# Reading the interface between a minibinder and TsaE

The target is the bacterial tRNA threonylcarbamoyladenosine biosynthesis protein TsaE: MTIETNNPEETIELGKRLGLGLTKGTIIGFFGDLGSGKTTMIKGIAQGLGVKDLVKSPSFVVVTEYQGKFPVYHIDLYRINKPDELLEIGFFDYLYGDGVSLVEWAERAGNLLPDNAVKIKIEIINHNQRRITITNLSQPL

The starting minibinder has 66 residues: RPRTPAEAAIAARNRAEAYAGYERFKRDQGVVAVGLRITETFDNLIFELVDANTGRRYTLMFPLTD

The predicted pose of the binder on its target:
């Protein structure tokens, strides 16, 4: 499924729609260049899951757990360089836990991201426009 | 495996920088940490904590190698 957005607000709204339909145990990997809108879409998804907090990705923070209708694990792999570091942060405990895992820079997980994970690719078309491709989503938006 | 003297010197410097970075994180985010757990591996110093103000859990990772 491919959707185009024309500004950050549309990307947040798409994230909200997706978040409303997510169930416990869902794993979402985000792919896209710096500034593509991964964190923007994650903010929307968290809102759709009922998270009331401001979603951020501060330097050196790898995992932030928010509480929505169930736990929301925002996992930012930007600084991960080795598979062993995933074990060090308890990556699999989040992925296979009781909440939703939102994995930013998911390419850093390599084959340790399950093949059936939902995958969201965000491509920059121009300054304002993004092309968002969602694969492995079990329920249509 | 044990660090060489050169690796140990880098780890000692980077450990000091990690603690400073953790203190900066708390100030910048307004976090009051409870339940702090610090784990050291060969490559990383890992801070796990709960913010008393929000109940939010954080995991921070700082390199001990260059």
């Amino acid at each position: 499924m491919t959707i185009e957005t024309n500004n950050p607000e549309e990307t947040i709204e798409l994230g909200k729609r997706l978040g409303l339909g997510l169930t416990k145990g869902t794993i979402i990997g985000f792919f896209g260049d710096l500034g593509s809108g991964k964190t923007t879409m994650i903010k929307g998804i968290a809102q759709g899951l009922g998270v009331k907090d401001l979603v951020k990705s501060p330097s050196f923070v790898v995992v932030t757990e928010y509480q929505g209708k169930f736990p929301v694990y925002h996992i930012d792999l930007y600084r991960i360089n080795k598979p062993d570091e995933l074990l060090e942060i308890g990556f699999f405990d989040y992925l296979y836990g009781d909440g939703v895992s939102l994995v930013e820079w998911a390419e850093r997980a390599g084959n340790l991201l399950p093949d059936n994970a939902v995958k969201i690719k965000i491509e920059i078309i121009n300054h304002n426009q993004r092309r968002i491709t969602i694969t492995n989503l079990s329920q249509p938006l | 495996r044990p660090r060489t003297p050169a690796e140990a010197a880098i780890a000692a410097r980077n450990r000091a920088e990690a603690y400073a970075g953790y203190e900066r994180f708390k100030r910048d985010q307004g976090v009051v940490a409870v339940g702090l757990r610090i784990t050291e591996t060969f490559d990383n110093l890992i801070f796990e904590l709960v913010d008393a103000n929000t109940g939010r859990r954080y995991t921070l990772m700082f390199p001990l190698t260059d």

The binder's third strand pairs, backbone to backbone, with the target between Phe60 and Glu65. Its second strand and the preceding loop face target Lys82, Glu85 and Glu88, while its first helix meets target Pro58 and Val61.

All structures and binding outcomes here are computed, not measured. Each step modifies the current lead, the best design so far.

## The third strand and the helix beside it

Step 1. If you make p.Gln29Val and p.Thr59Trp, predicted binding goes down. On the helix, Val29 only grazes target Pro58, where glutamine rested against it. On the strand, Trp59 keeps the backbone pairing and adds a hydrogen bond to target Tyr94, but binder Arg56 leaves target Thr64. Either replacement could be responsible, and neither is kept.

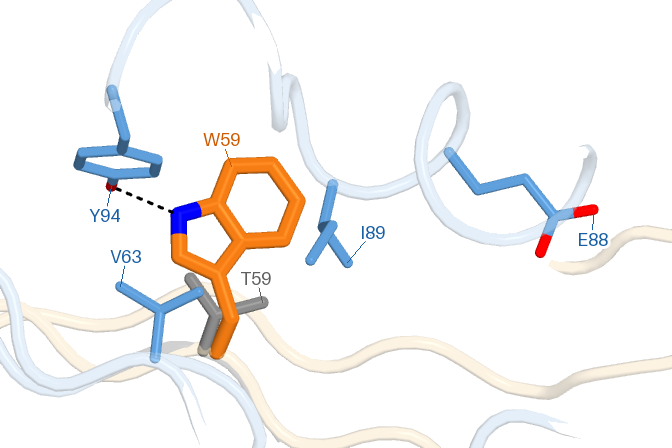
The p.Thr59Trp replacement, old side chain gray and new orange, with target Val63, Ile89 and Tyr94 in blue. Dashes in these pictures mark polar contacts in a single prediction; the text goes by what most predictions agree on, which may be fewer bonds.

Step 2. With p.Phe25Met and p.Leu60Phe, the binder is predicted to grip far worse. Helix position 25 trades target Val61 for Pro58, while the new ring at strand position 60 touches target Phe60 and Val61, as leucine did. Binder Arg56 again loses Thr64. Moving aromatic bulk from helix to strand may spoil the fit, and the starting design remains the current lead.

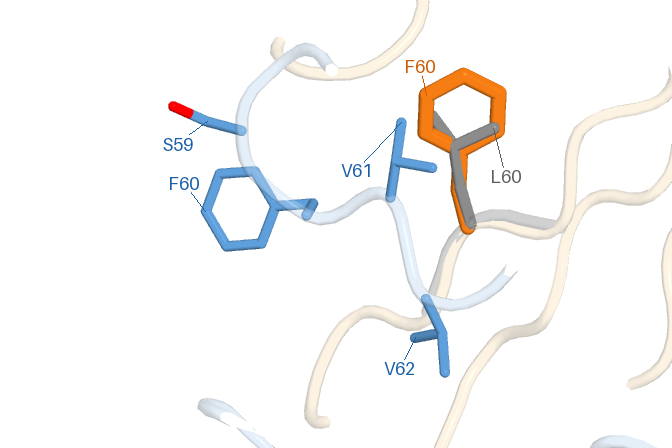
Binder p.Leu60Phe beside target Phe60, Val61 and Val62.

## The second strand and the acidic patch

Step 3. After p.Glu48Arg, modelled binding improves over the current lead. Glu48 had no steady target contact, whereas arginine hydrogen-bonds to the backbone of target Glu88. A long, positive donor plausibly suits this acidic patch, at least in this design, although binder Arg57 loses its salt bridge to target Glu65. The replacement is carried forward.

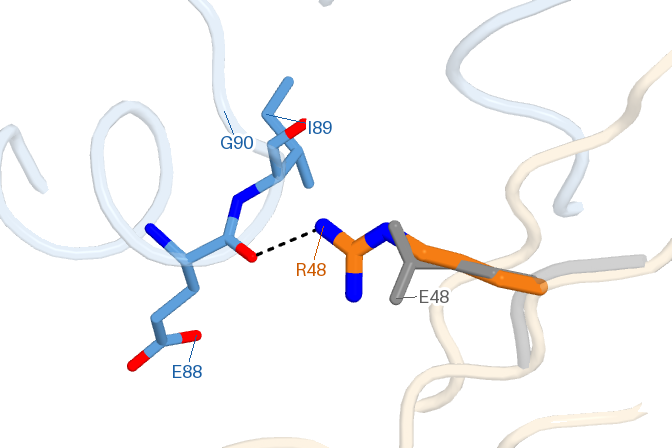
Binder p.Glu48Arg beside target Glu88, Ile89 and Gly90.

Step 4. The variant with p.Asn44Gly and p.Arg48His shows a large loss in predicted affinity. Glycine has no side chain to reproduce the hydrogen bonds from Asn44 to target Glu85 and Glu88, and histidine drops the bond to the Glu88 backbone. Binder Met61 also leaves target Ile80. The missing polar contacts probably outweigh the restored Arg57 salt bridge, and the pair is discarded.

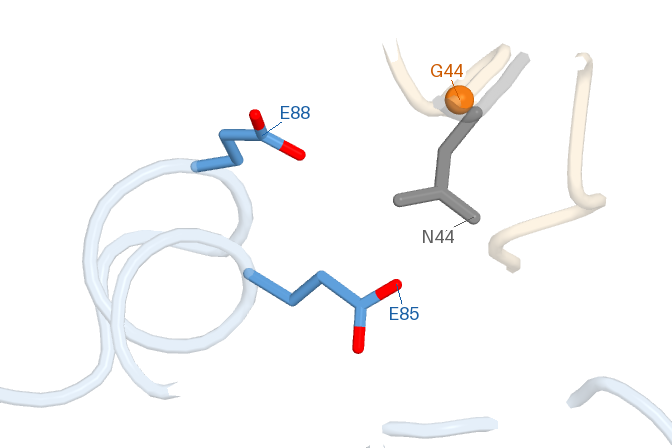
Binder p.Asn44Gly facing target Glu85 and Glu88.

## Along the paired strand and its flanks

Step 5. If you make p.Gln29Glu and p.Arg56Ile, predicted binding goes up. Glu29 stays against target Pro58 and adds a salt bridge to target Lys56. On the third strand, binder Ile56 still leans on target Asp53 and Tyr66, giving up arginine's Asp53 salt bridge and Thor64 contact. Both join the current lead, though this step cannot divide the credit.

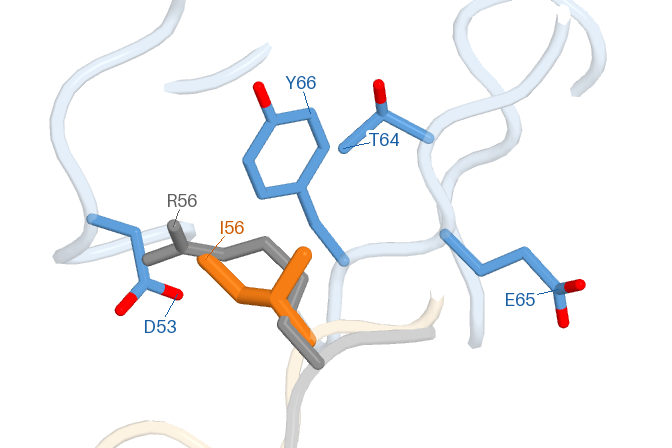
Binder p.Arg56Ile near target Asp53, Thr64 and Tyr66.

Step 6. With p.Thr59Val, the predicted grip is about the same. Valine resembles threonine in shape, keeps the backbone bonds to target Val62 and Val63, and adds contact with Ile89. The hydroxyl seems dispensable, but Thr59 stays.

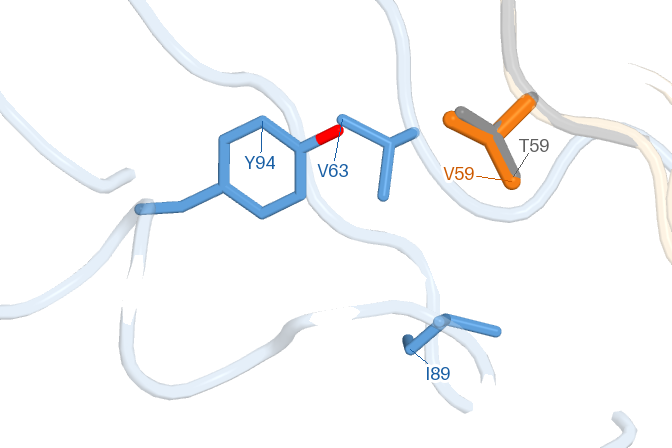
Binder p.Thr59Val near target Val63, Ile89 and Tyr94.

Step 7. After p.Ile56Lys and p.Met61Leu, modelled binding deteriorates. The lysine keeps isoleucine's contacts and adds a hydrogen bond to the backbone of target Leu54. Leu61 preserves the strand pairing but touches target Val62 instead of Ile80 and Glu85. Branched leucine may lack methionine's reach, although the lysine could also contribute. Neither is kept.

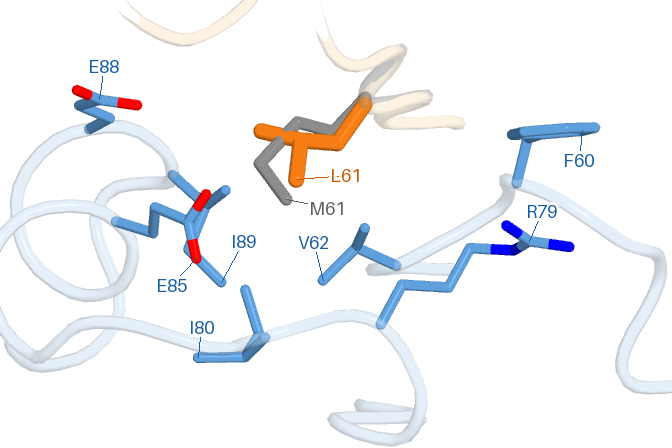
Binder p.Met61Leu among target Phe60, Val62, Ile80 and Glu85.

Step 8. The variant with p.Glu29Gln and p.Gly30Arg shows essentially no change in predicted affinity. Gln29 turns the salt bridge with target Lys56 into a hydrogen bond and still meets Pro58, while loop residue Arg30 finds no lasting partner. A negative charge at position 29 appears optional. The current lead stands.

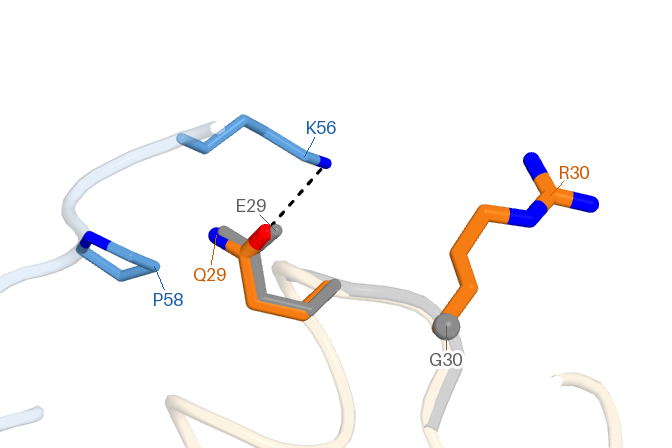
Binder p.Glu29Gln and p.Gly30Arg with target Lys56 and Pro58.

Step 9. If you make p.Arg48Glu and p.Ile56Val, predicted binding stays about level. Valine covers target Asp53 and Tyr66 as isoleucine does, while Glu48 loses the bond to the target Glu88 backbone. The contacts do not explain why undoing step 3 costs so little here. Arg48 and Ile56 remain.

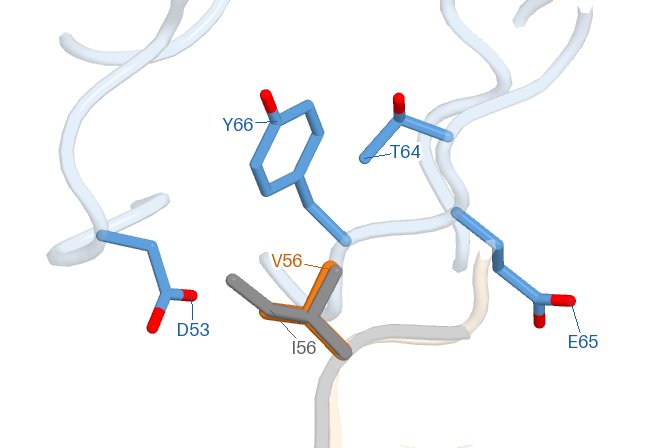
Binder p.Ile56Val near target Asp53 and Tyr66.

## The helix and the charged rim

Step 10. With p.Phe25Pro, the binder is predicted to grip far worse. The pose shifts: position 25 moves from target Pro58 and Val61 to Val55 and Lys56, and binder Glu29 loses both its salt bridge and its Pro58 contact. Proline removes the aromatic surface and lacks the backbone NH that helices use, so it may disturb both fit and helix. It is discarded.

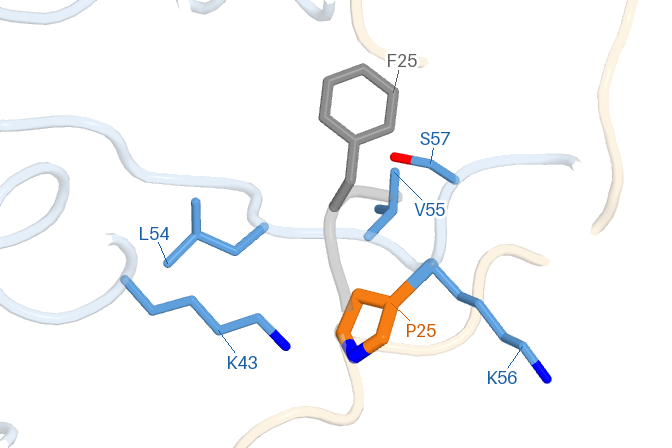
Binder p.Phe25Pro near target Val55 and Lys56, with the old binder laid onto the new pose.

Step 11. After p.Arg57Asn, modelled binding holds steady. Asparagine lies against target Glu65 and keeps the backbone hydrogen bond to it, suggesting that this strand position works mainly through its main chain. Arg57 stays.

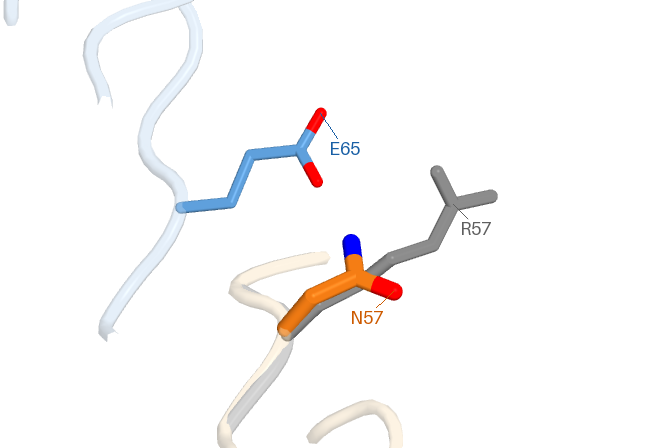
Binder p.Arg57Asn opposite target Glu65.

Step 12. Variant p.Asp43Trp shows no real change in computed affinity. In its loop, Asp43 forms a salt bridge with target Lys82 but sits near the like charge of Glu88. Tryptophan removes both interactions and rests against Lys82, so gains and losses may cancel. It is not adopted.

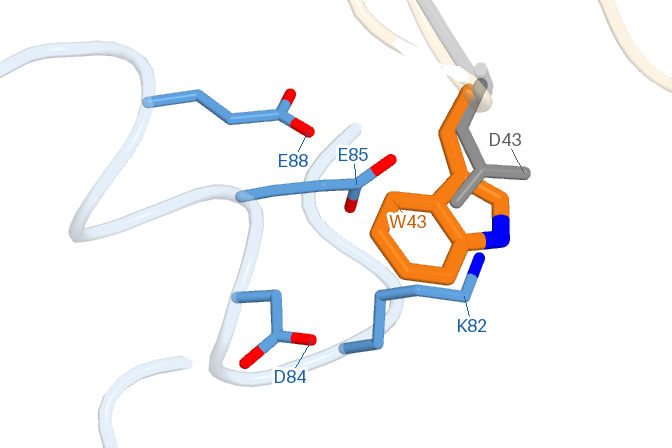
Binder p.Asp43Trp near target Lys82, Glu85 and Glu88.

Step 13. If you make p.Glu29Lys and p.Arg48Asn, predicted binding goes down. Lys29 loses the salt bridge and target Pro58, only brushing the similarly charged target Lys56. The shorter Asn48 no longer reaches target Glu88. Charge mismatch, lost reach or both may be responsible, and neither replacement is kept.

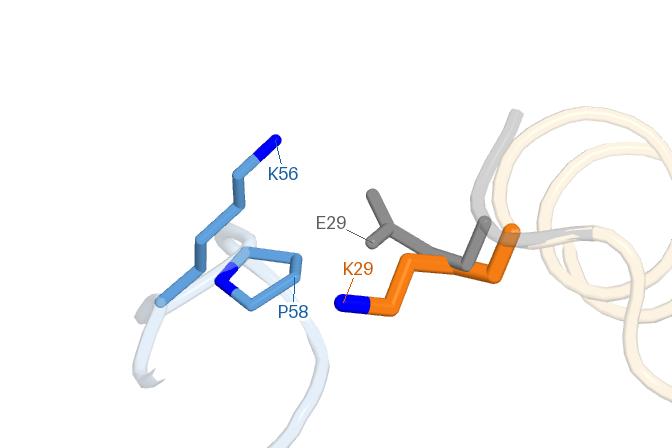
Binder p.Glu29Lys near target Lys56 and Pro58.

## Around target Pro58, Phe60 and Val61

Step 14. With p.Phe25Met and p.Phe62Ala, the predicted grip is worse. Met25 retains target Pro58 but loses Val61, and strand residue Ala62 offers target Phe60 much less surface than a ring does. Both Met25 variants lose Val61 and fare poorly, which hints that this contact matters, though neither isolates it. The current lead stands.

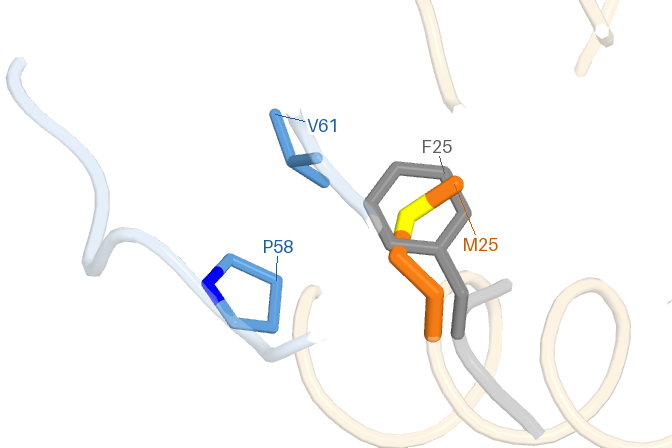
Binder p.Phe25Met beside target Pro58 and Val61.

Step 15. After p.Leu60Ala, modelled binding holds steady. Alanine keeps target Val61 and lets go of target Phe60, so this strand position apparently needs little bulk. Leu60 stays.

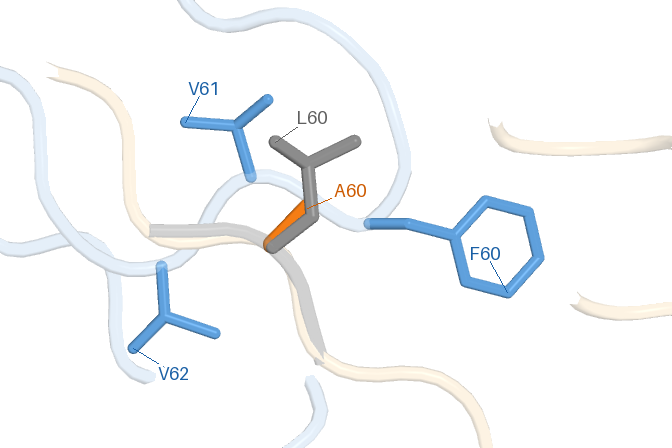
Binder p.Leu60Ala beside target Phe60, Val61 and Val62.

Step 16. The variant with p.Glu29Leu and p.Thr59Val has about the same predicted affinity and is not adopted. Leu29 keeps target Pro58 without the Lys56 salt bridge, and Val59 again adds target Ile89. Glutamate, glutamine and leucine all lie against Pro58, so that contact may matter more than the bridge.

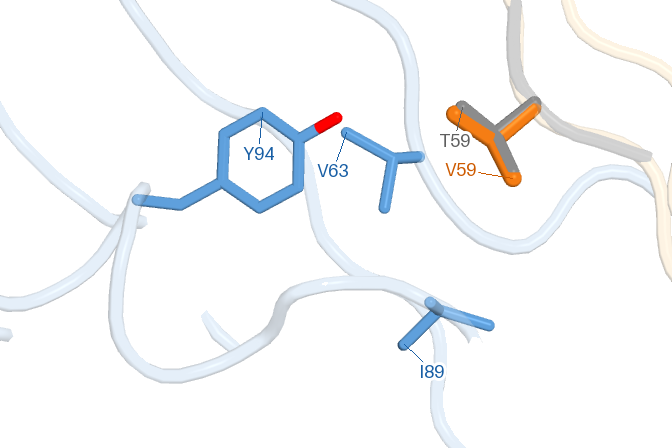
Binder p.Thr59Val with target Val63, Ile89 and Tyr94.

## Binder Asn44 and the strand's aromatic residues

Step 17. If you make p.Asn44Asp and p.Phe62Tyr, predicted binding stays about level. Tyr62 meets target Phe60 as phenylalanine does. Asp44 loses the hydrogen bonds to target Glu85 and Glu88 and sets a negative charge against Glu85, while binder Asp43 is no longer close to Glu88. That relief might offset the cost. Neither replacement is kept.

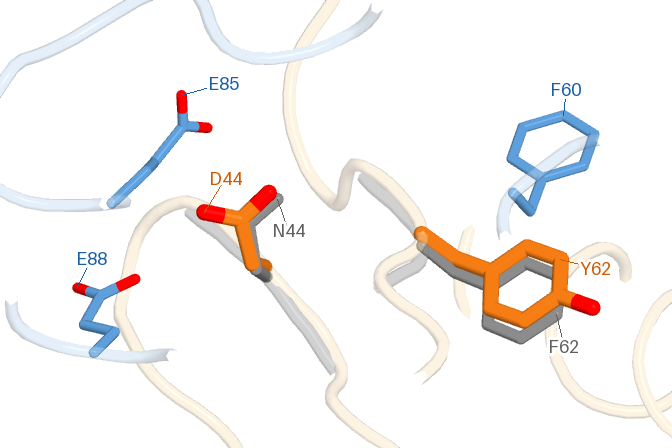
Binder p.Asn44Asp and p.Phe62Tyr with target Phe60, Glu85 and Glu88.

Step 18. With p.Asn44Lys and p.Tyr58Asn, the binder is predicted to grip far worse. Lys44 exchanges asparagine's hydrogen bonds for a salt bridge to target Glu85 and bonds to Asn81 and the Arg79 backbone. Asn58 touches target Pro58 and Val61 and hydrogen-bonds to Thr64, where tyrosine rested. Meanwhile binder Phe25 loses target Val61, Glu29 loses Pro58, and Thr41 loses its bond to Glu88, which gains other partners. The new polar contacts seem not to repay the disturbed fit, and the pair is discarded.

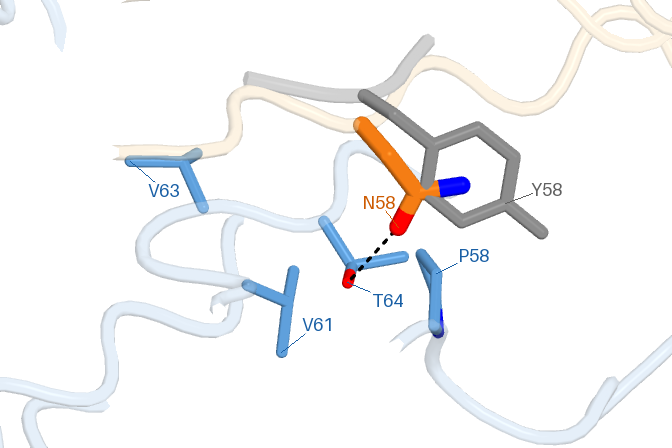
Binder p.Tyr58Asn near target Pro58, Val61 and Thr64.

## The whole interface

The best design, from step 5, carries p.Gln29Glu, p.Glu48Arg and p.Arg56Ile and is predicted to bind far better than the start: RPRTPAEAAIAARNRAEAYAGYERFKRDEGVVAVGLRITETFDNLIFRLVDANTGIRYTLMFPLTD

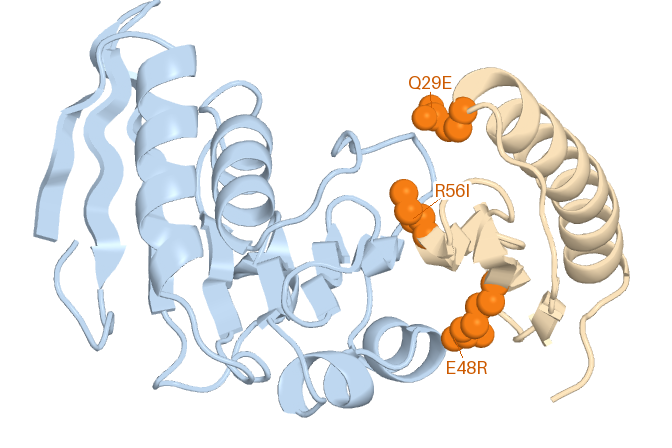
The final complex, target pale blue and binder pale orange, with side chains that differ from the start as orange spheres.

The predictions favor a binder strand that pairs with TsaE through the backbone of positions 57, 59 and 61. Beside it they favor a helix with aromatic Phe25 over target Pro58 and Val61, and a residue at 29 that rests on Pro58. Toward the acidic patch they favor a small polar residue at 44 and arginine at 48, although arginine's benefit depends on context. Paired replacements suggest, less firmly, a branched hydrophobic residue at 56, tyrosine at 58, methionine at 61 and an aromatic ring at 62.

The models tolerate binder Trp43, Asn57, Val59 and Ala60, and clearly disfavor Pro25. Met25, Val29, Lys29, Gly44, Lys44, and large rings at 59 or 60 also deserve caution, though each appears only alongside another replacement. Overall, the predictions favor preserving the fit of helix and strand over adding contacts at its expense.